# Side-chain swaps in a nanobody against an N-acetyltransferase

The target is an N-acetyltransferase from Pseudomonadota: MNVENDSTHHRFLARLPEGEGELIYRQIAPHTLELVHTEVDPKLRGRGVAEALAEAAIEHARTHGLHVVPTCPYVQRWLTKHPEHQDLIVARADAD

The starting nanobody, numbered sequentially along its chain, is: EVQLVESGGGLVQAGGSLRLSCVASGIDISGYLLAWYRQPPGNERDWVATIFEEDSSYADSVKGRFTVSRDNAKNTLYLQMNSLEPEDTATYYCWDLNDSIWGQGTLVTVSS

The predicted pose of the binder on its target:
């Protein structure tokens, strides 16, 4: 599944014939990306779209030397199940 | 003001069990990722466990022996520690995503 970084609108975006999924982000500090909100077209439920969006966001953070603040509940749950990414998580108060 | 207060630590022999508590005030824990960390004497703070809603994960060194849980009605996070080993000796801290506030911790000492 292809996910693009739509930096103009500050989101990771997945487009499929049946609909779209997006993960909205915000650069809240020079080295910290807040993952704010995930929204997936109901027609795409169960297709792994939200997971692909979270994976793309985490890969982006790793390749750009960023930590993440996972405000989005989906991303919080996904990261809880992925302890290999625990090192990327920072609290909002520690954003730098 | 958010505060996290850990308790339940103590001296225990290897193979024993302890249950730690972390009582939160100033925040409703039901909507946030929560974690336990520990700091062994003279060492850096290490991640132990994370919980969000019904999902949890653990560091390899504690998997199968420790269980993280919460009671939203009491605004409290728990860590059940079984089959304790001397290397589990540390000050244990709870942590929340929103404020990065660390309490004073609760000391667990596991003797041989």
């Amino acid at each position: 599944m292809n996910v693009e970084n739509d930096s103009t609108h500050h989101r990771f975006l997945a487009r499929l014939p049946e609909g779209e999924g997006e993960l909205i982000y915000r650069q809240i500090a020079p080295h910290t990306l807040e993952l704010v909100h995930t929204e997936v077209d109901p027609k795409l439920r169960g297709r792994g779209v939200a997971e692909a969006l979270a994976e793309a966001a985490i890969e982006h953070a790793r390749t750009h030397g960023l930590h993440v603040v996972p405000t989005c509940p989906y991303v919080q749950r996904w990261l809880t199940k992925h302890p290999e990414h625990q090192d990327l998580i920072v609290a909002r108060a520690d954003a730098d | 003001e958010v505060q996290l207060v850990e308790s339940g630590g103590g001296l225990v022999q290897a193979g024993g069990s302890l249950r730690l508590s972390c009582v939160a005030s100033g925040i409703d824990i039901s909507g946030y990722l929560l974690a336990w960390y520990r700091q062994p004497p003279g060492n850096e703070r290490d991640w132990v466990a994370t919980i969000f809603e019904e999902d949890s994960s653990y560091a390899d060194s504690v998997k199968g022996r420790f269980t993280v849980s919460r009671d939203n009605a009491k605004n409290t996070l728990y860590l059940q520690m079984n089959s304790l080993e001397p290397e589990d000796t540390a000050t244990y801290y709870c942590w929340d995503l929103n404020d990065s506030i660390w309490g004073q911790g609760t000391l667990v000492t596991v003797s041989s």

All structures and outcomes described here are computed predictions, and none has been measured in the laboratory.

## Candidate 1: S57N

The CDR2 swap S57N is predicted to be strongly deleterious, so the starting design remains the incumbent, the best design so far. The binder's S57 hydrogen-bonds to the backbone of target T80 and rests against target P83. Asparagine is also polar, but its longer reach may spoil such a close fit. The candidate has no reliably modelled pose from which to read new contacts.

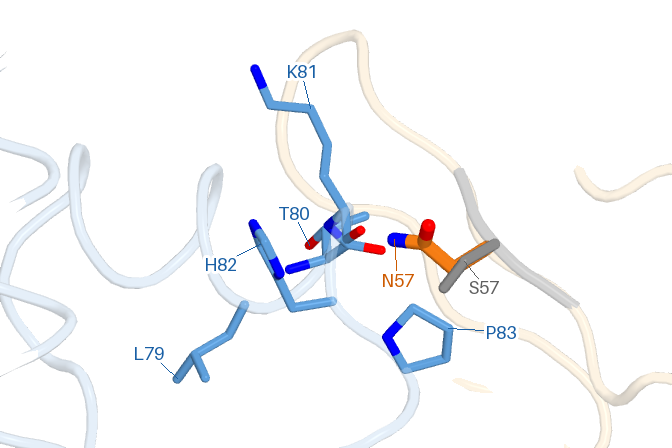
S57N overlaid on the incumbent's pose, with the old side chain in gray, the new one in orange and target residues including T80 and P83 in blue. The close-ups each come from a single predicted structure, whose polar contacts are dashed; a bond that most other predictions lack is treated as absent in the text.

## Candidate 2: L97D

In CDR3, L97D is also predicted to be highly deleterious. The leucine lies against the target's P70 and Q76, whereas the aspartate version cannot be placed with confidence. Shielding a carboxylate from water is costly, which probably makes it a poor substitute beside a nonpolar proline ring.

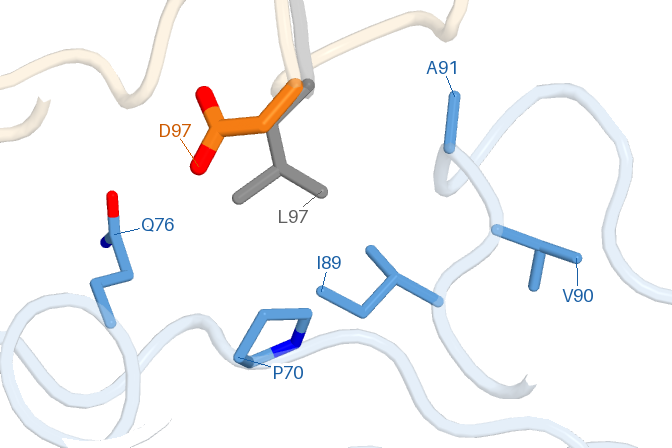
L97D superimposed on the incumbent's pose, near target P70, Q76 and I89.

## Candidate 3: F52Q

A large deleterious effect is predicted for F52Q. This CDR2 phenylalanine spreads over P73, Q76, R77 and T80, along one face of a target helix. Glutamine offers a flexible polar chain in place of a flat ring and likely covers that face poorly, though its own contacts are uncertain.

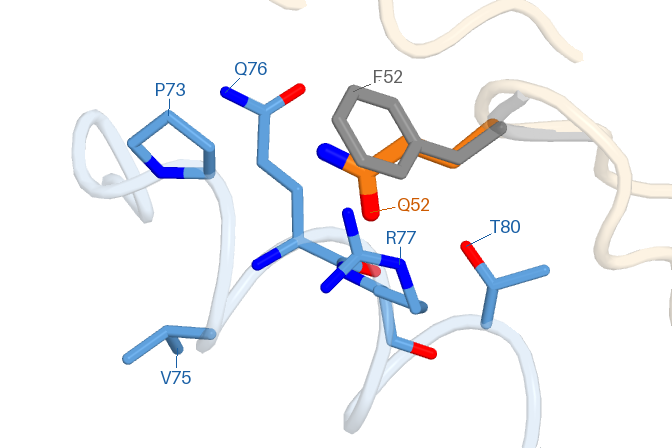
F52Q laid onto the incumbent's pose, with target P73, Q76, R77 and T80.

## Candidate 4: F52N

F52N is likewise predicted to be severely deleterious. The ring's contact with the target helix, from P73 to T80, gives way to a complex with no dependable pose. Asparagine is even shorter than glutamine, so the same loss of nonpolar surface is a plausible cause.

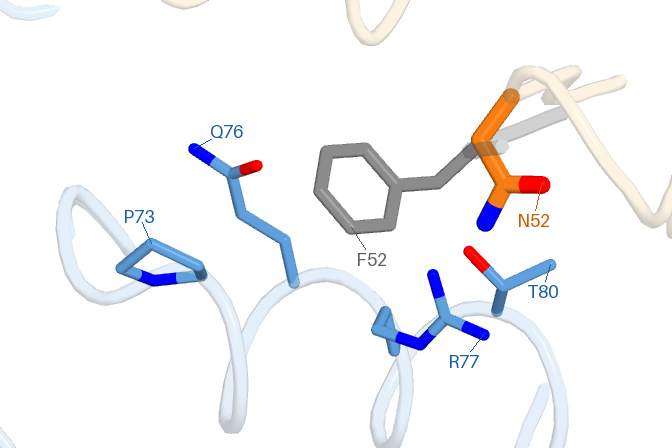
F52N beside target P73, Q76, R77 and T80.

## Candidate 5: W95F

The prediction for W95F, in CDR3, is strongly deleterious. The tryptophan leans on the target's A91, and the model cannot settle how the phenylalanine version would sit. Keeping an aromatic ring is apparently not enough here, but the contacts do not show why.

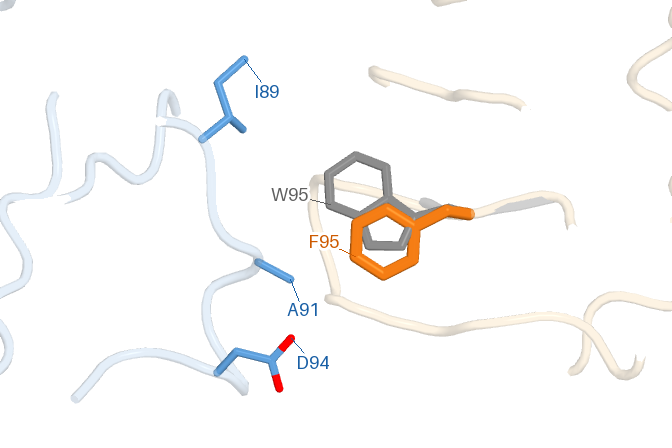
W95F overlaid on the incumbent's pose, near target I89, A91 and D94.

## Candidate 6: L97F

L97F is predicted to be deleterious, though less so than aspartate at this position. Phenylalanine keeps the nonpolar character that leucine presents to target P70 and Q76, yet yields no trustworthy pose. Together, the two swaps suggest that this site is sensitive to shape as well as polarity.

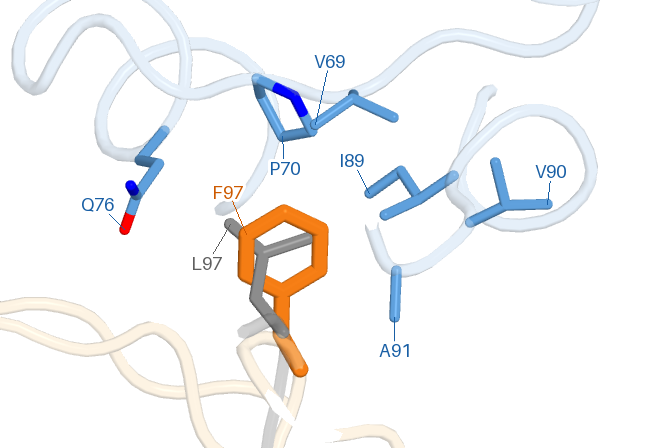
L97F among target P70, Q76, I89 and A91.

## Candidate 7: S57Y

S57Y comes out as highly deleterious in the prediction. Tyrosine retains a hydroxyl, but holds it far beyond the point where serine meets the backbone of target T80, and the resulting complex is uncertain. Asparagine and tyrosine are both larger than serine, so space beside target P83 may be tight.

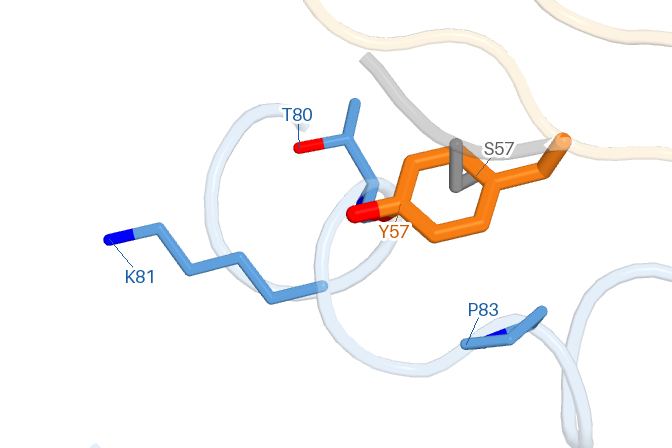
S57Y next to target T80, K81 and P83.

## Candidate 8: G31P

The CDR1 swap G31P is predicted to be neutral and is not kept. Glycine only grazes the target's Q76, and proline does the same. Proline restricts the backbone far more than glycine, but at this edge of the interface the restriction seems to matter little.

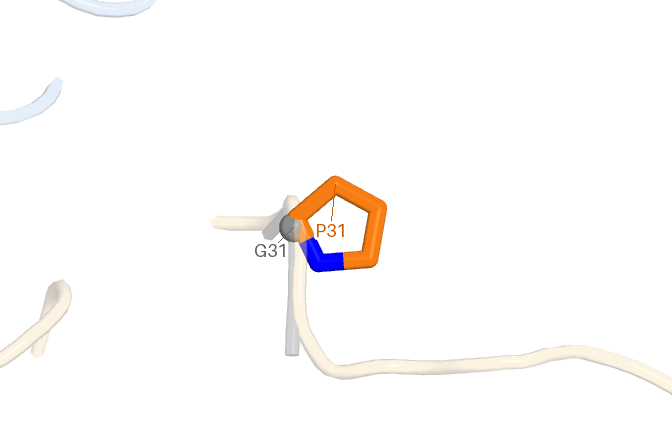
G31P, with no target residue near enough to be drawn.

## Candidate 9: F52L

For F52L, the predicted effect is strongly deleterious. Leucine is hydrophobic, like the ring that covers target P73, Q76, R77 and T80, but it does not support a reliable pose. Hydrophobicity alone therefore seems insufficient on this helix, and the breadth or flatness of the ring may also count.

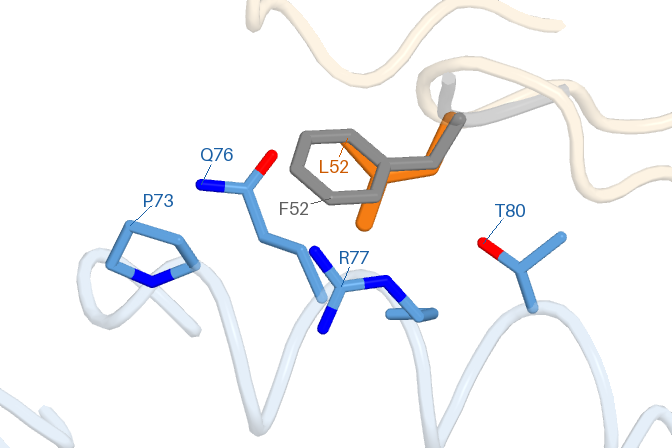
F52L superimposed on the incumbent's pose, facing target P73, Q76, R77 and T80.

## Candidate 10: I51Q

I51Q is predicted to be deleterious. This CDR2 isoleucine makes only glancing contact with target T80, and the glutamine version has no clear placement, so the contacts do not explain the result. One possibility is that I51 helps position its binder neighbours T50 and F52.

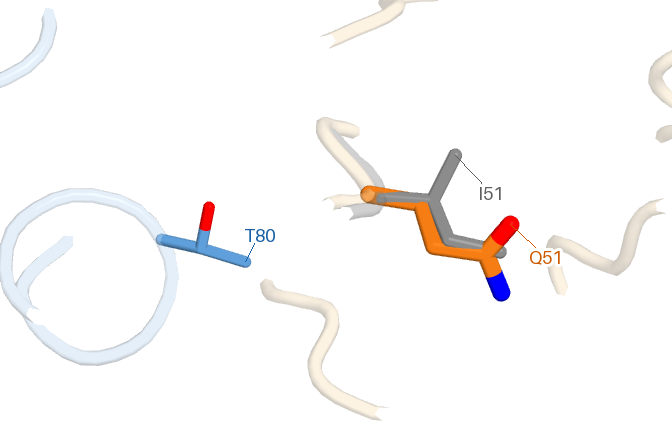
I51Q shown with target T80.

## Candidate 11: F52V

The model predicts F52V to be severely deleterious. Valine is short and branched close to the backbone, unlikely to span the target helix from P73 to T80 as phenylalanine does, and no convincing pose emerges. Polar and aliphatic replacements fare alike, which points to a need for the broad ring.

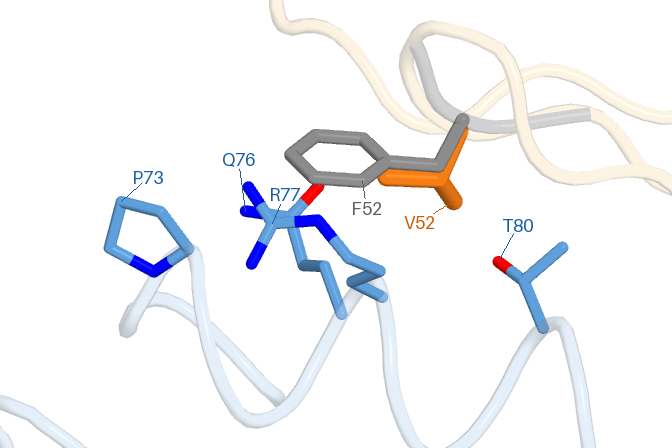
F52V laid onto the incumbent's pose, alongside target P73, Q76, R77 and T80.

## Candidate 12: S100Y

A strongly deleterious outcome is predicted for S100Y in CDR3. The serine forms a hydrogen bond with the target's D94, while the contacts of tyrosine cannot be assigned with confidence. Its ring may push the hydroxyl out of register with that partner or crowd the nearby target chain.

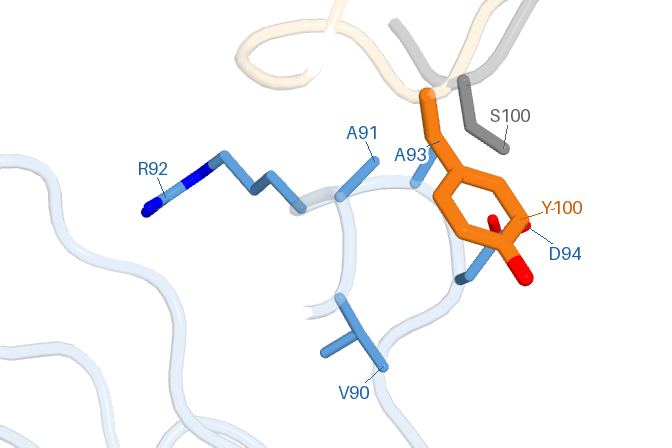
S100Y overlaid on the incumbent's pose, with target residues V90 through D94.

## Candidate 13: S100M

S100M, too, is predicted to be highly deleterious. Methionine has no hydroxyl to replace serine's in the bond to target D94, and its complex is poorly defined. Both replacements add bulk, so a small polar side chain appears to suit this position.

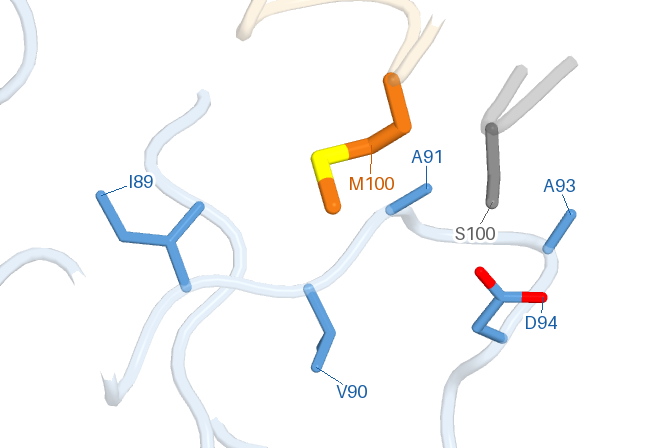
S100M near target A91, A93 and D94.

## Candidate 14: S56Y

In CDR2, S56Y is predicted to be strongly deleterious. The serine merely brushes target T80, so no lost contact accounts for the size of the effect, and the tyrosine version gives no dependable pose. The large ring might disturb the loop that presents the binder's D55 and S57.

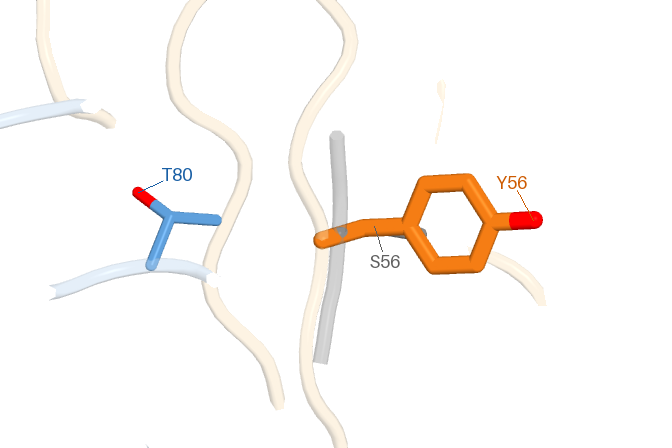
S56Y superimposed on the incumbent's pose, beside target T80.

## Candidate 15: L33M

The CDR1 swap L33M is predicted to be beneficial, and this candidate becomes the incumbent. Leucine lies against target Q76 and shares a backbone hydrogen bond with it. Methionine preserves both interactions and also reaches target I89, while elsewhere the binder's S100 gains contact with target A91. The longer, unbranched chain plausibly helps by finding nonpolar surface that leucine misses.

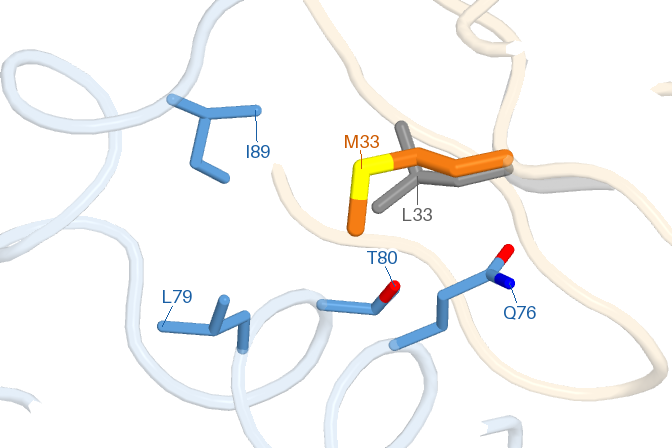
L33M with target Q76, L79, T80 and I89.

## Candidate 16: L97F

On the incumbent carrying M33, L97F is predicted to be strongly deleterious and is discarded. Leucine still sits against target P70 and Q76, and phenylalanine again leaves the pose in doubt. A penalty in both backgrounds strengthens the inference that the rigid ring fits this site poorly.

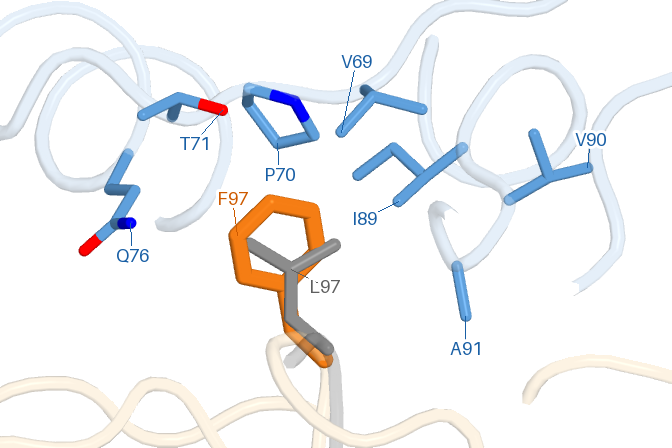
L97F amid target P70, T71, Q76 and I89.

## Candidate 17: W95L

W95L is predicted to be beneficial and joins L33M in the incumbent. Just before this swap, the tryptophan contacts I89, V90 and A91 in a target loop, and leucine retains only A91. Elsewhere, the binder's L97 now meets target A91, and its W102 hydrogen-bonds to target D94.

There are losses too. The binder's M33 gives up its backbone hydrogen bond to target Q76 and its contact with target I89, and the binder's T50 no longer bonds to target Q86. A compact aliphatic residue may let CDR3 settle in a way that neither tryptophan nor phenylalanine allows, although this does not explain why phenylalanine fares so much worse than tryptophan.

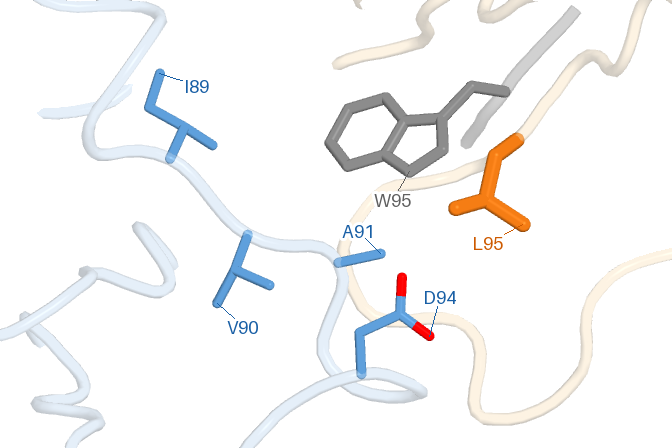
W95L beside target I89, V90, A91 and D94.

## Candidate 18: Y32N

A large beneficial effect is predicted for Y32N, which is carried forward with L33M/W95L. Neither tyrosine nor asparagine at this CDR1 position keeps a consistent contact with the target, and the changes appear elsewhere. The binder's W47 and T50 both gain hydrogen bonds to target Q86, and T50 settles against target T80. Meanwhile, a hydrogen bond between the backbones of binder L97 and target R92 disappears. The benefit is presumably indirect, perhaps arising from a shift in how the nanobody sits.

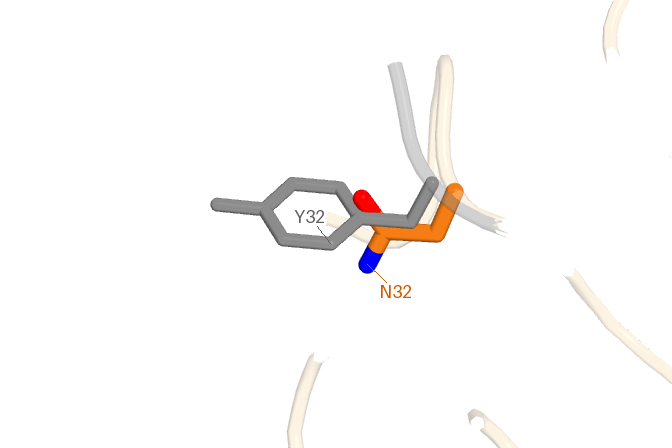
Y32N, with no target residue within drawing range.

## Candidate 19: Y58H

Y58H is predicted to be neutral, leaving the incumbent unchanged. Tyrosine and histidine each just skim the target's P83. With so little contact at this CDR2 position, the choice between the two rings seems unimportant.

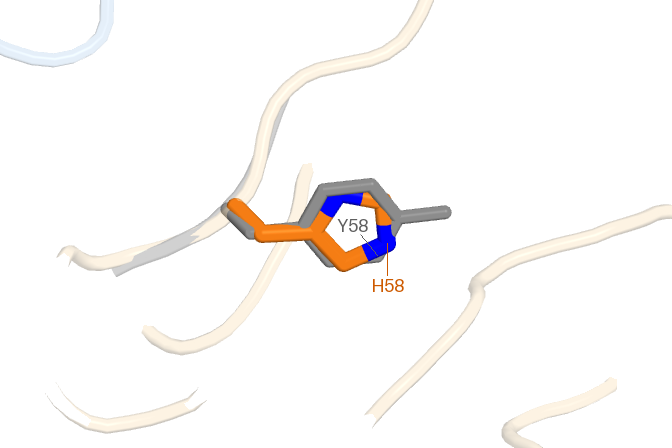
Y58H, with no target residue close enough to appear.

## The design carrying Y32N/L33M/W95L

The best design overall carries Y32N/L33M/W95L. It is predicted to be far better than the start, and its interface is modelled with confidence.

Its sequence is: EVQLVESGGGLVQAGGSLRLSCVASGIDISGNMLAWYRQPPGNERDWVATIFEEDSSYADSVKGRFTVSRDNAKNTLYLQMNSLEPEDTATYYCLDLNDSIWGQGTLVTVSS

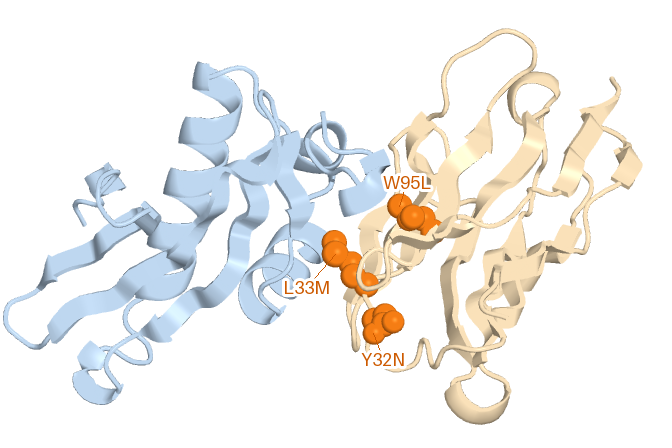
The whole final complex, with the target in pale blue, the binder in pale orange and the side chains changed by Y32N/L33M/W95L as orange spheres.

## What this target wants from a binder

In CDR2, the predictions favor a broad aromatic ring, F52, over target Q76, R77 and T80, and a small hydroxyl, S57, at the backbone of target T80. Nearby, binder E53 forms a salt bridge with target R77, binder D55 lies against target K81, and binder W47 and T50 hydrogen-bond to target Q86. These supporting positions are never swapped, so their preferences remain untested.

In CDR3, the predictions favor medium-sized aliphatic side chains, with L95 against target A91 and L97 against target I89 and A91. The small, polar S100 is preferred too, and in the final model it bonds to the backbone of target A93. Hydrogen bonds from binder N98 to target Q76 and from framework W102 to target D94 complete this side.

In CDR1, the favored residues are a flexible, nonpolar M33, which ends up against target P70 and Q76, and N32, which appears to act indirectly.

The predictions argue against smaller nonaromatic residues at binder position 52, added bulk at 56, 57 or 100, phenylalanine at 95 or 97, and aspartate at 97. They also favor keeping I51 over glutamine, a reminder that a position with almost no target contact can still matter.